The target was a resolvase/invertase-type recombinase catalytic domain-containing protein from Eubacteriales.

Target sequence: MDKKNMKVAVYFRTATVPIEQKVWLYASSKSSEQAEWRDLSVEAMKHTAQQNGLVVAGVSTDSSRQLPPMERPGVQEMLAAVHEGRVGAVMMPSLRHLSRELGAILPVLAEFLKQKVHVRAKDASALSLPLFPKPPSKGKGGGAR

Starting antibody Fv, numbered sequentially along each chain: VH: QVQLQESGPGLVKPSETLSLTCTVSGFSVSVDDWHWVRQAPGKGLEWLGVIDTYEVTKYNTPFTSRLTISVDTSKNQFSLKLSSVTAADTAVYYCARDDKYVIDHWGQGTLVTVSS VL: EIVLTQSPDFQSVTPKEKVTITCRASQSVDNDFHWYQQKPDQSPKLLIKHASTLESGIPSRFSGSGSGTDFTLTINSLEAEDAATYYCQQDYSFPETFGQGTKLEIK

The two are predicted to dock like this:
């Protein structure tokens, strides 16, 4: 299957999904030499998103953490998707993929809060609101909430 | 503060499996990268491998067929298994935390001797 | 894999003197490079991270410099408690590697 047919198929699938079920995946590596290890973690995140009933609307990565997060191409691509209303959530392995310094993380989190985009990362569970409900294992008894 | 404690048998017979556990306290095992490093008596430090928050591992090349690093989030532990050990595997084994893009905390280390 | 070569292997030093330890990487590691101190029968302790950033709680007599392939650890006024083995480390590329160590003793 060529790349053009793959892009069309992905676009069509995400266009019919409610925004609250759409997620952006972000990951970084310390260096380009560790990008393969990072990409394996991205594949694990895709699997986790599927298990939680989320549809991956896009993925961006950075191969260096040297730049401040707001200056990284992968973060900029994620923030563009956030600002354009293409996702209801962002997922990353941990917030350390943005920065080791809280002061550098906070501006990015502020953009997510401004756009009401949920953050899913293992070290941000206290900051994470329930992203989207998982399908119940049975039908609901009384109705929607 | 973060504390790391290695535990496991101090003596392992050749050809058997060396099994160690690192118990993490003061912090959750699920949010950082976790390393194993060893040091043979009188020798330098040798990096063995790392496991990330999604349990994706990377191992030092000589160990890829023998080494398994795993996490047990319910016990706040991560572990090392090294199969088919020889006398060359006698070392002090350290578990370590990688929090801010650097190994910043080390366990106390546990000596494992491989001997008949 | 990236080989880190420290110099010297061993140095006997008078208290209050300046000590310089060097580490050369076989290829560039940018600033993904760190220094550790290990006293006898103790675990390594992080001194300098990312080539030049002093770890919290480490005395200011320790400093690090360099980037790419050539790195230096400096102890500006040696104290008796600084007798230890010092290791450099890179975590730019897998496998992560350490230098062979530099043992400092007090005269």
């Amino acid at each position: 299957m060529d790349k053009k047919n793959m892009k069309v198929a992905v676009y069509f699938r995400t266009a019919t999904v409610p925004i609250e079920q759409k997620v952006w995946l972000y990951a970084s590596s310390k260096s380009s030499e560790q990008a393969e290890w990072r990409d394996l973690s991205v594949e694990a995140m895709k699997h986790t998103a599927q298990q939680n009933g989320l549809v991956v609307a896009g993925v961006s990565t950075d191969s260096s953490r040297q730049l401040p997060p707001m200056e990284r191409p992968g973060v900029q691509e994620m923030l563009a998707a956030v600002h354009e209303g293409r996702v209801g959530a962002v997922m990353m392995p941990s917030l350390r993929h943005l920065s080791r310094e809280l002061g550098a993380i906070l501006p990015v989190l502020a953009e997510f809060l401004k756009q009401k985009v949920h953050v899913r990362a293992k070290d941000a569970s206290a900051l994470s609101l329930p992203l989207f409900p998982k399908p119940p294992s049975k039908g609901k008894g009384g109705g929607a909430r | 503060q973060v504390q790391l404690q290695e535990s496991g048998p101090g003596l392992v017979k050749p050809s058997e499996t060396l099994s160690l556990t690192c118990t993490v306290s003061g912090f959750s095992v699920s949010v950082d990268d976790w390393h194993w490093v060893r040091q043979a008596p009188g020798k330098g430090l040798e990096w063995l491998g790392v496991i990330d928050t999604y349990e994706v591992t990377k191992y030092n090349t000589p160990f890829t067929s023998r080494l398994t690093i795993s996490v047990d989030t319910s016990k706040n532990q991560f572990s090392l298994k090294l199969s088919s050990v020889t006398a060359a595997d006698t070392a002090v084994y350290y578990c370590a935390r990688d929090d801010k893009y650097v190994i910043d905390h080390w366990g106390q280390g546990t000596l494992v001797t491989v001997s008949s | 894999e990236i080989v880190l070569t420290q110099s010297p292997d061993f140095q006997s030093v008078t208290p209050k003197e300046k000590v310089t330890i060097t580490c050369r990487a076989s290829q560039s590691v940018d600033n993904d490079f760190h220094w550790y101190q290990q006293k006898p029968d103790q675990s390594p302790k992080l001194l300098i991270k990312h080539a030049s950033t002093l770890e919290s709680g480490i005395p200011s007599r320790f400093s690090g410099s360099g980037s790419g392939t050539d790195f230096t650890l400096t102890i500006n006024s040696l104290e008796a408690e600084d007798a230890a083995t010092y290791y450099c480390q890179q975590d730019y590329s897998f496998p992560e590697t350490f230098g062979q160590g530099t043992k400092l003793e007090i005269k």

All structures and outcomes described here were predicted by computation, and none was measured in an experiment.

The first step, heavy Y54→F in CDR-H2, left the ranking about the same, so the starting antibody remained the working design. The tyrosine had rested against target A44, M45 and T48 on a helix, and P93 and K122 in nearby loops. Phenylalanine kept A44, M45 and P93 but let go of T48 and K122, suggesting that the hydroxyl and its extra reach contributed little.

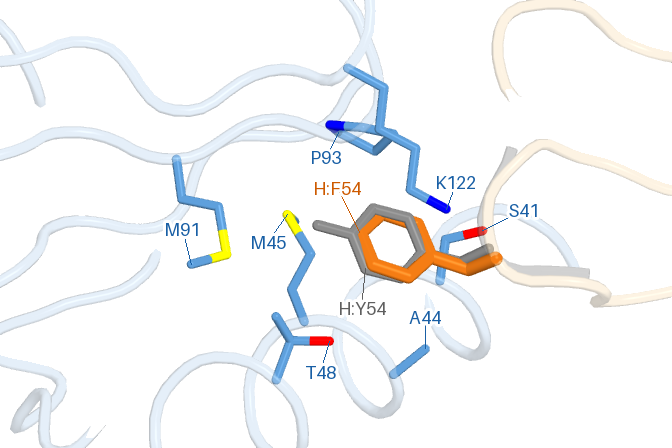
Heavy Y54→F, with the old side chain in gray, the new one in orange, and target residues including A44, M45, T48 and P93 in blue. Throughout, dashed lines are the polar contacts of just the one model drawn; the text counts only contacts that most of the models share.

Next door, heavy T53→M was predicted to destabilize the complex severely and was dropped. Threonine had hydrogen-bonded to the backbone of target P93, while its own backbone bonded to target K122. The methionine variant could not be placed with confidence, so its contacts were unknown. Plausibly, a long side chain without a hydroxyl did not suit such a close approach to the target backbone.

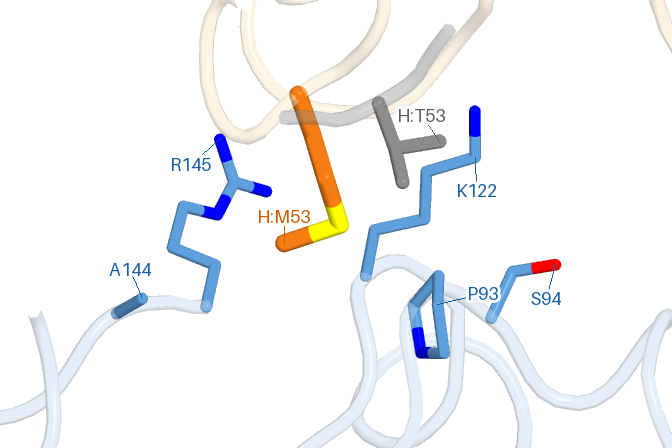
Heavy T53→M beside target P93, S94 and K122.

With heavy Y54→M, predicted affinity increased greatly, and this became the working design. Like phenylalanine, methionine kept target A44, M45 and P93 and gave up T48 and K122, but it also lay against S41. Elsewhere, heavy T53 gained packing with target K122, and light D32 with target K30. Since removing the hydroxyl alone had made no real difference, the likely advantage was a flexible nonpolar chain that fitted this largely hydrophobic patch better than either rigid ring.

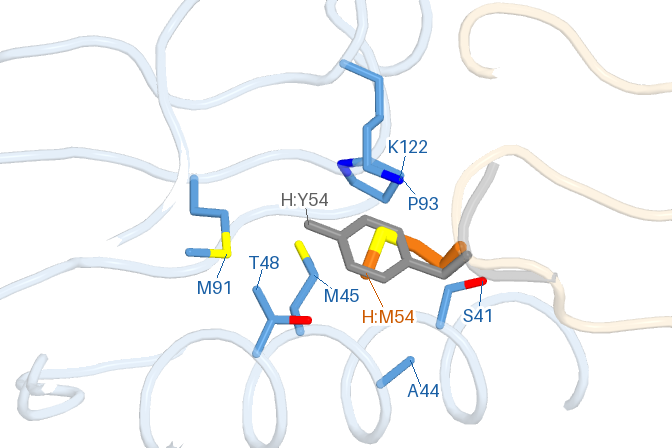
Heavy Y54→M among target S41, A44, M45 and P93.

Light D91→Y, in CDR-L3, ranked far worse and was not kept. The aspartate had sat against target K30 and formed a salt bridge with it; tyrosine retained only the backbone hydrogen bond to target Q34. Light D32 took up a bridge to K30, while heavy Y101 lost contacts with target S99 and R100. The acid at light 91 therefore seemed hard to replace, even when another one reached the same lysine.

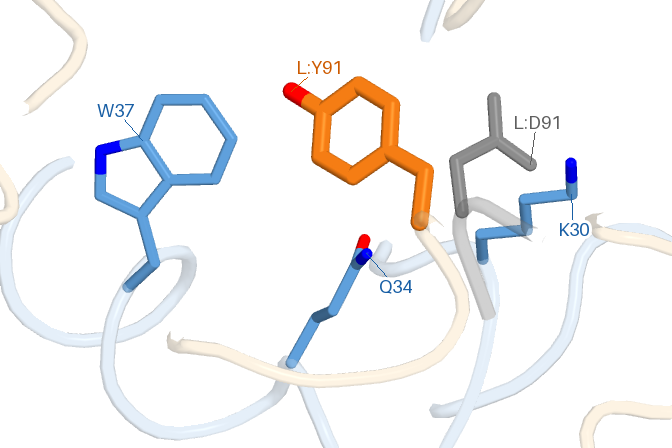
Light D91→Y with target K30, Q34 and W37.

The calculation disfavored heavy D33→W in CDR-H1, and the aspartate stayed. In the working design it only grazed target W37 and R96, whereas tryptophan packed against both. However, heavy Y101 lost its hold on target K30 and S99 and its bond to the R100 backbone, gaining a hydrogen bond to R65 instead. The bulky ring may have cost more by disturbing CDR-H3 than it earned locally.

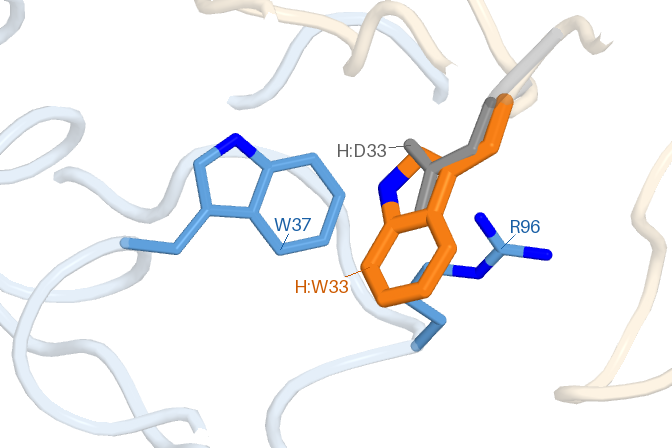
Heavy D33→W near target W37 and R96.

Light N31→H, in CDR-L1, was predicted to be harmless but brought no gain and was not adopted. Asparagine had hydrogen-bonded to target Q66, while histidine found no lasting partner on the target. That bond was apparently worth little, as is common when water can satisfy the same polar groups.

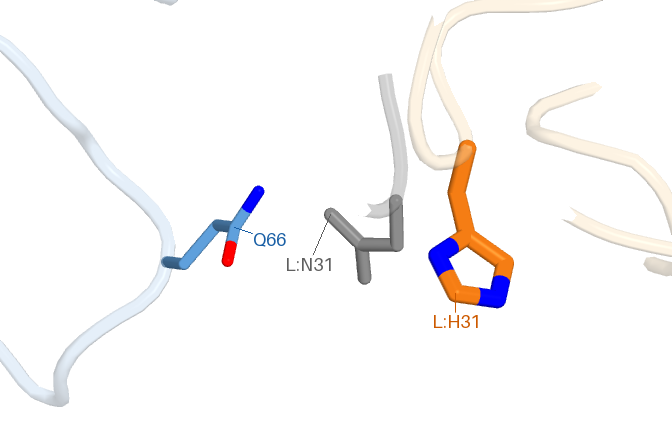
Light N31→H and target Q66.

Predicted affinity decreased with light Y92→W in CDR-L3, which was set aside. Both residues made backbone hydrogen bonds to target S31 and Q34 and leaned on S31 and E33, so the local contacts did not explain the decline. Further off, hydrogen bonding to target Q66 passed from light N31 to light D30, and a backbone bond to target K30 from heavy Y101 to light D91, hinting that the larger ring nudged the surrounding loops.

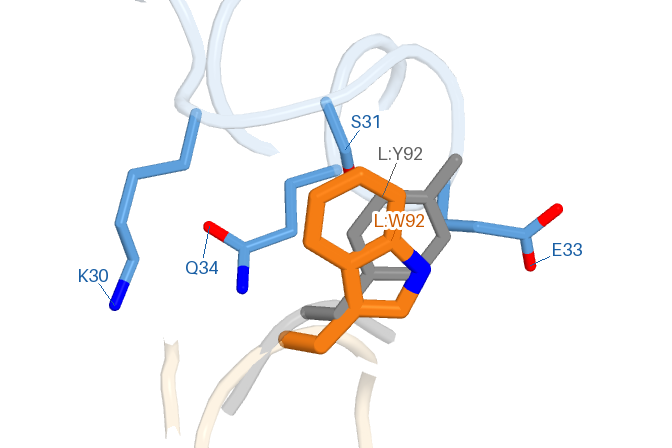
Light Y92→W alongside target K30, S31, E33 and Q34.

In the same loop, light F94→Y was predicted to be very harmful, and phenylalanine was retained. Either ring lay against target Q34 and W37, but with tyrosine, heavy M54 lost target S41, heavy Y101 lost its backbone bond to target K30, and light N31 lost target Q66. New contacts from heavy K58 and light D91 did not compensate. The added hydroxyl may have been awkward to accommodate near W37, although the contacts only partly explained so large a penalty.

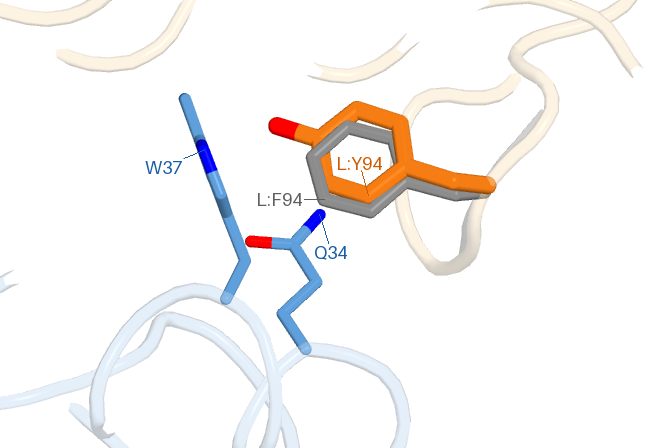
Light F94→Y next to target Q34 and W37.

Heavy K100→L, in CDR-H3, ranked better and joined heavy M54 in the working design. Lysine had lain against target R100, an arginine of like charge. Leucine instead nestled against target R65, R96 and H97 and made a backbone hydrogen bond to R65. Heavy T57 and K58 also engaged target W37, although heavy Y101 left target K30 and heavy T53 traded its hydrogen bond to target P93 for packing. Removing a positive charge from this arginine-rich region probably helped, as might the new nonpolar contact; this step did not separate the two.

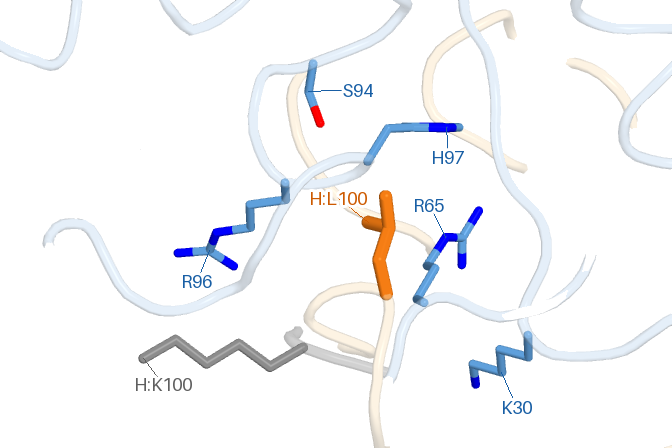
Heavy K100→L, with the old binder laid onto the new pose, near target R65, R96 and H97.

Light Y92→K left predicted affinity essentially unchanged and was not carried forward. Lysine preserved the backbone bond to target S31 and the contact with E33, added a backbone bond to Q34, and gave up packing against S31. Light S93 also gained a hydrogen bond to target E33. No salt bridge to that glutamate appeared, so a nearby opposite charge was not in itself an advantage.

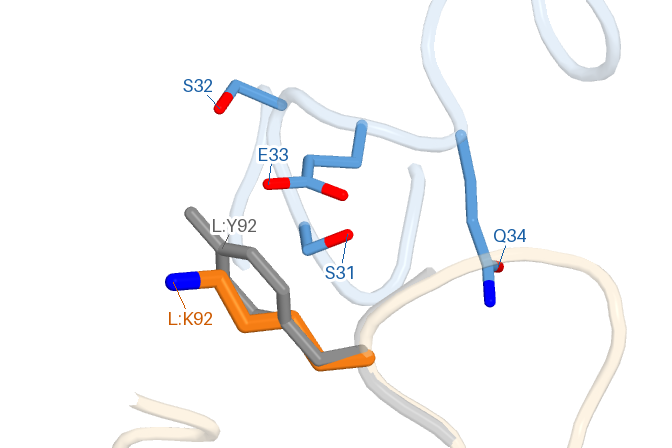
Light Y92→K by target S31, S32, E33 and Q34.

Heavy D99→W, in CDR-H3, was predicted to destabilize the complex and was rejected. Aspartate had packed against target R100 and formed a salt bridge with it, whereas tryptophan merely brushed target R96. The antibody also shifted on the target, recovering some earlier hydrogen bonds but losing the one from heavy T57 to target W37. The simplest reading was that this basic surface was better served by an acid than by extra bulk.

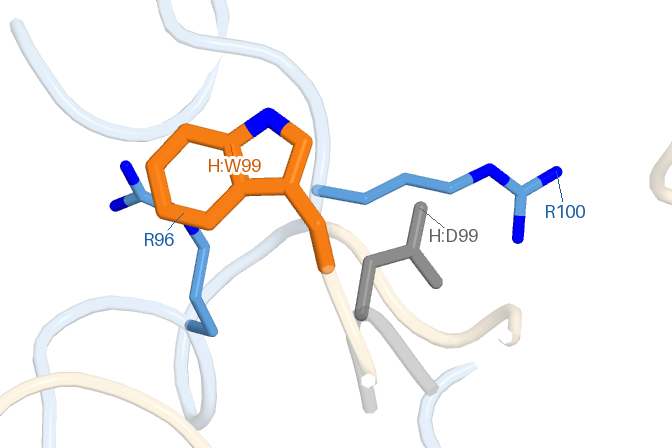
Heavy D99→W with target R96 and R100.

The calculation was indifferent to light F94→M, and the working design stood. Methionine covered target Q34 and W37 as phenylalanine had; heavy V31 gained contact with target K122, and heavy T57 lost its bond to W37. Taken with the tyrosine result, this suggested that nonpolar character mattered more here than an aromatic ring.

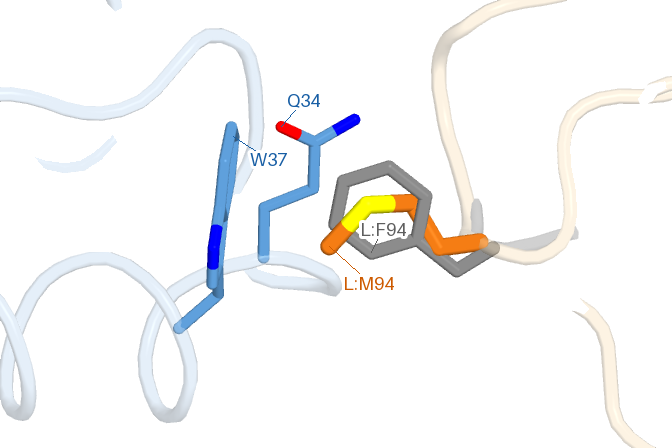
Light F94→M beside target Q34 and W37.

Light Y92→N ranked about level with the working design and was not taken up. Asparagine lost the tyrosine's packing against target S31 and E33, but its backbone bonded to S31 and Q34. As with lysine, the position seemed to work mainly through its main chain, and only the bulkier tryptophan had been penalized.

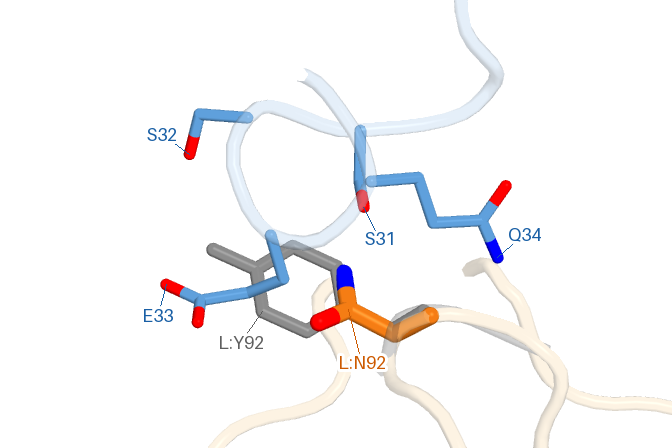
Light Y92→N near target S31, E33 and Q34.

Light N31→T was predicted to be neutral, so asparagine remained. Both small polar residues hydrogen-bonded to target Q66. Because histidine had lost that bond without evident cost, the result probably reflected a tolerant position more than the preservation of an important contact.

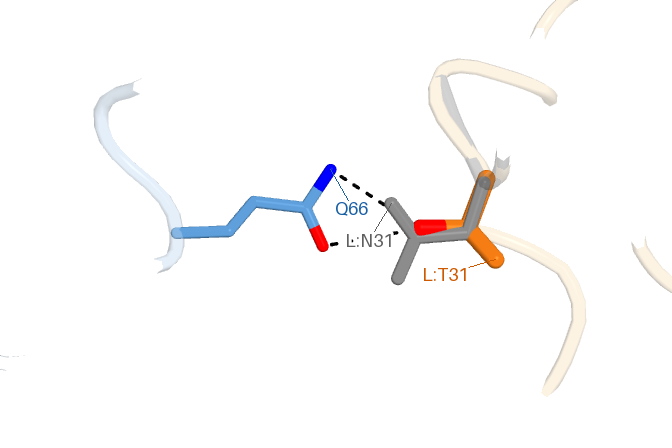
Light N31→T with target Q66.

The best design overall carried heavy Y54→M + heavy K100→L. It ranked far better than the starting antibody, and its interface was predicted with confidence.

Final sequence: VH: QVQLQESGPGLVKPSETLSLTCTVSGFSVSVDDWHWVRQAPGKGLEWLGVIDTMEVTKYNTPFTSRLTISVDTSKNQFSLKLSSVTAADTAVYYCARDDLYVIDHWGQGTLVTVSS VL: EIVLTQSPDFQSVTPKEKVTITCRASQSVDNDFHWYQQKPDQSPKLLIKHASTLESGIPSRFSGSGSGTDFTLTINSLEAEDAATYYCQQDYSFPETFGQGTKLEIK

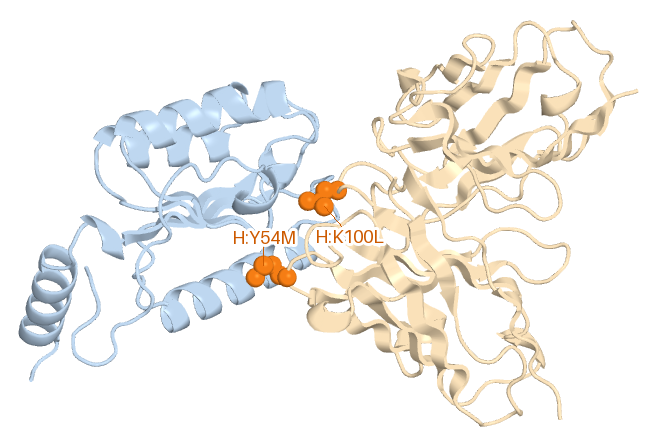
The whole final complex, with the target in pale blue, the antibody in pale orange, and heavy M54 and L100 as orange spheres.

Taken together, the predictions favored nonpolar side chains at two heavy-chain sites: a flexible methionine at 54, against target S41, A44, M45 and P93, and leucine in place of lysine at 100, against target R65, R96 and H97. They also favored keeping the acids at light 91 and heavy 99, paired with target K30 and R100 respectively, the small threonine at heavy 53 beside target P93 and K122, and phenylalanine or methionine at light 94 against target Q34 and W37. Heavy V50, D52 and V56 around target W37, heavy D98 at target K30 and heavy Y101 at the basic patch also carried the modelled interface, but were never varied.

Light 31 and 92 accepted several polar side chains without predicted gain. What the calculation disfavored was replacing a salt-bridging acid with an aromatic ring, adding a hydroxyl at light 94, or adding bulk at heavy 33, heavy 53 or light 92, even where the larger residue kept or gained local contacts.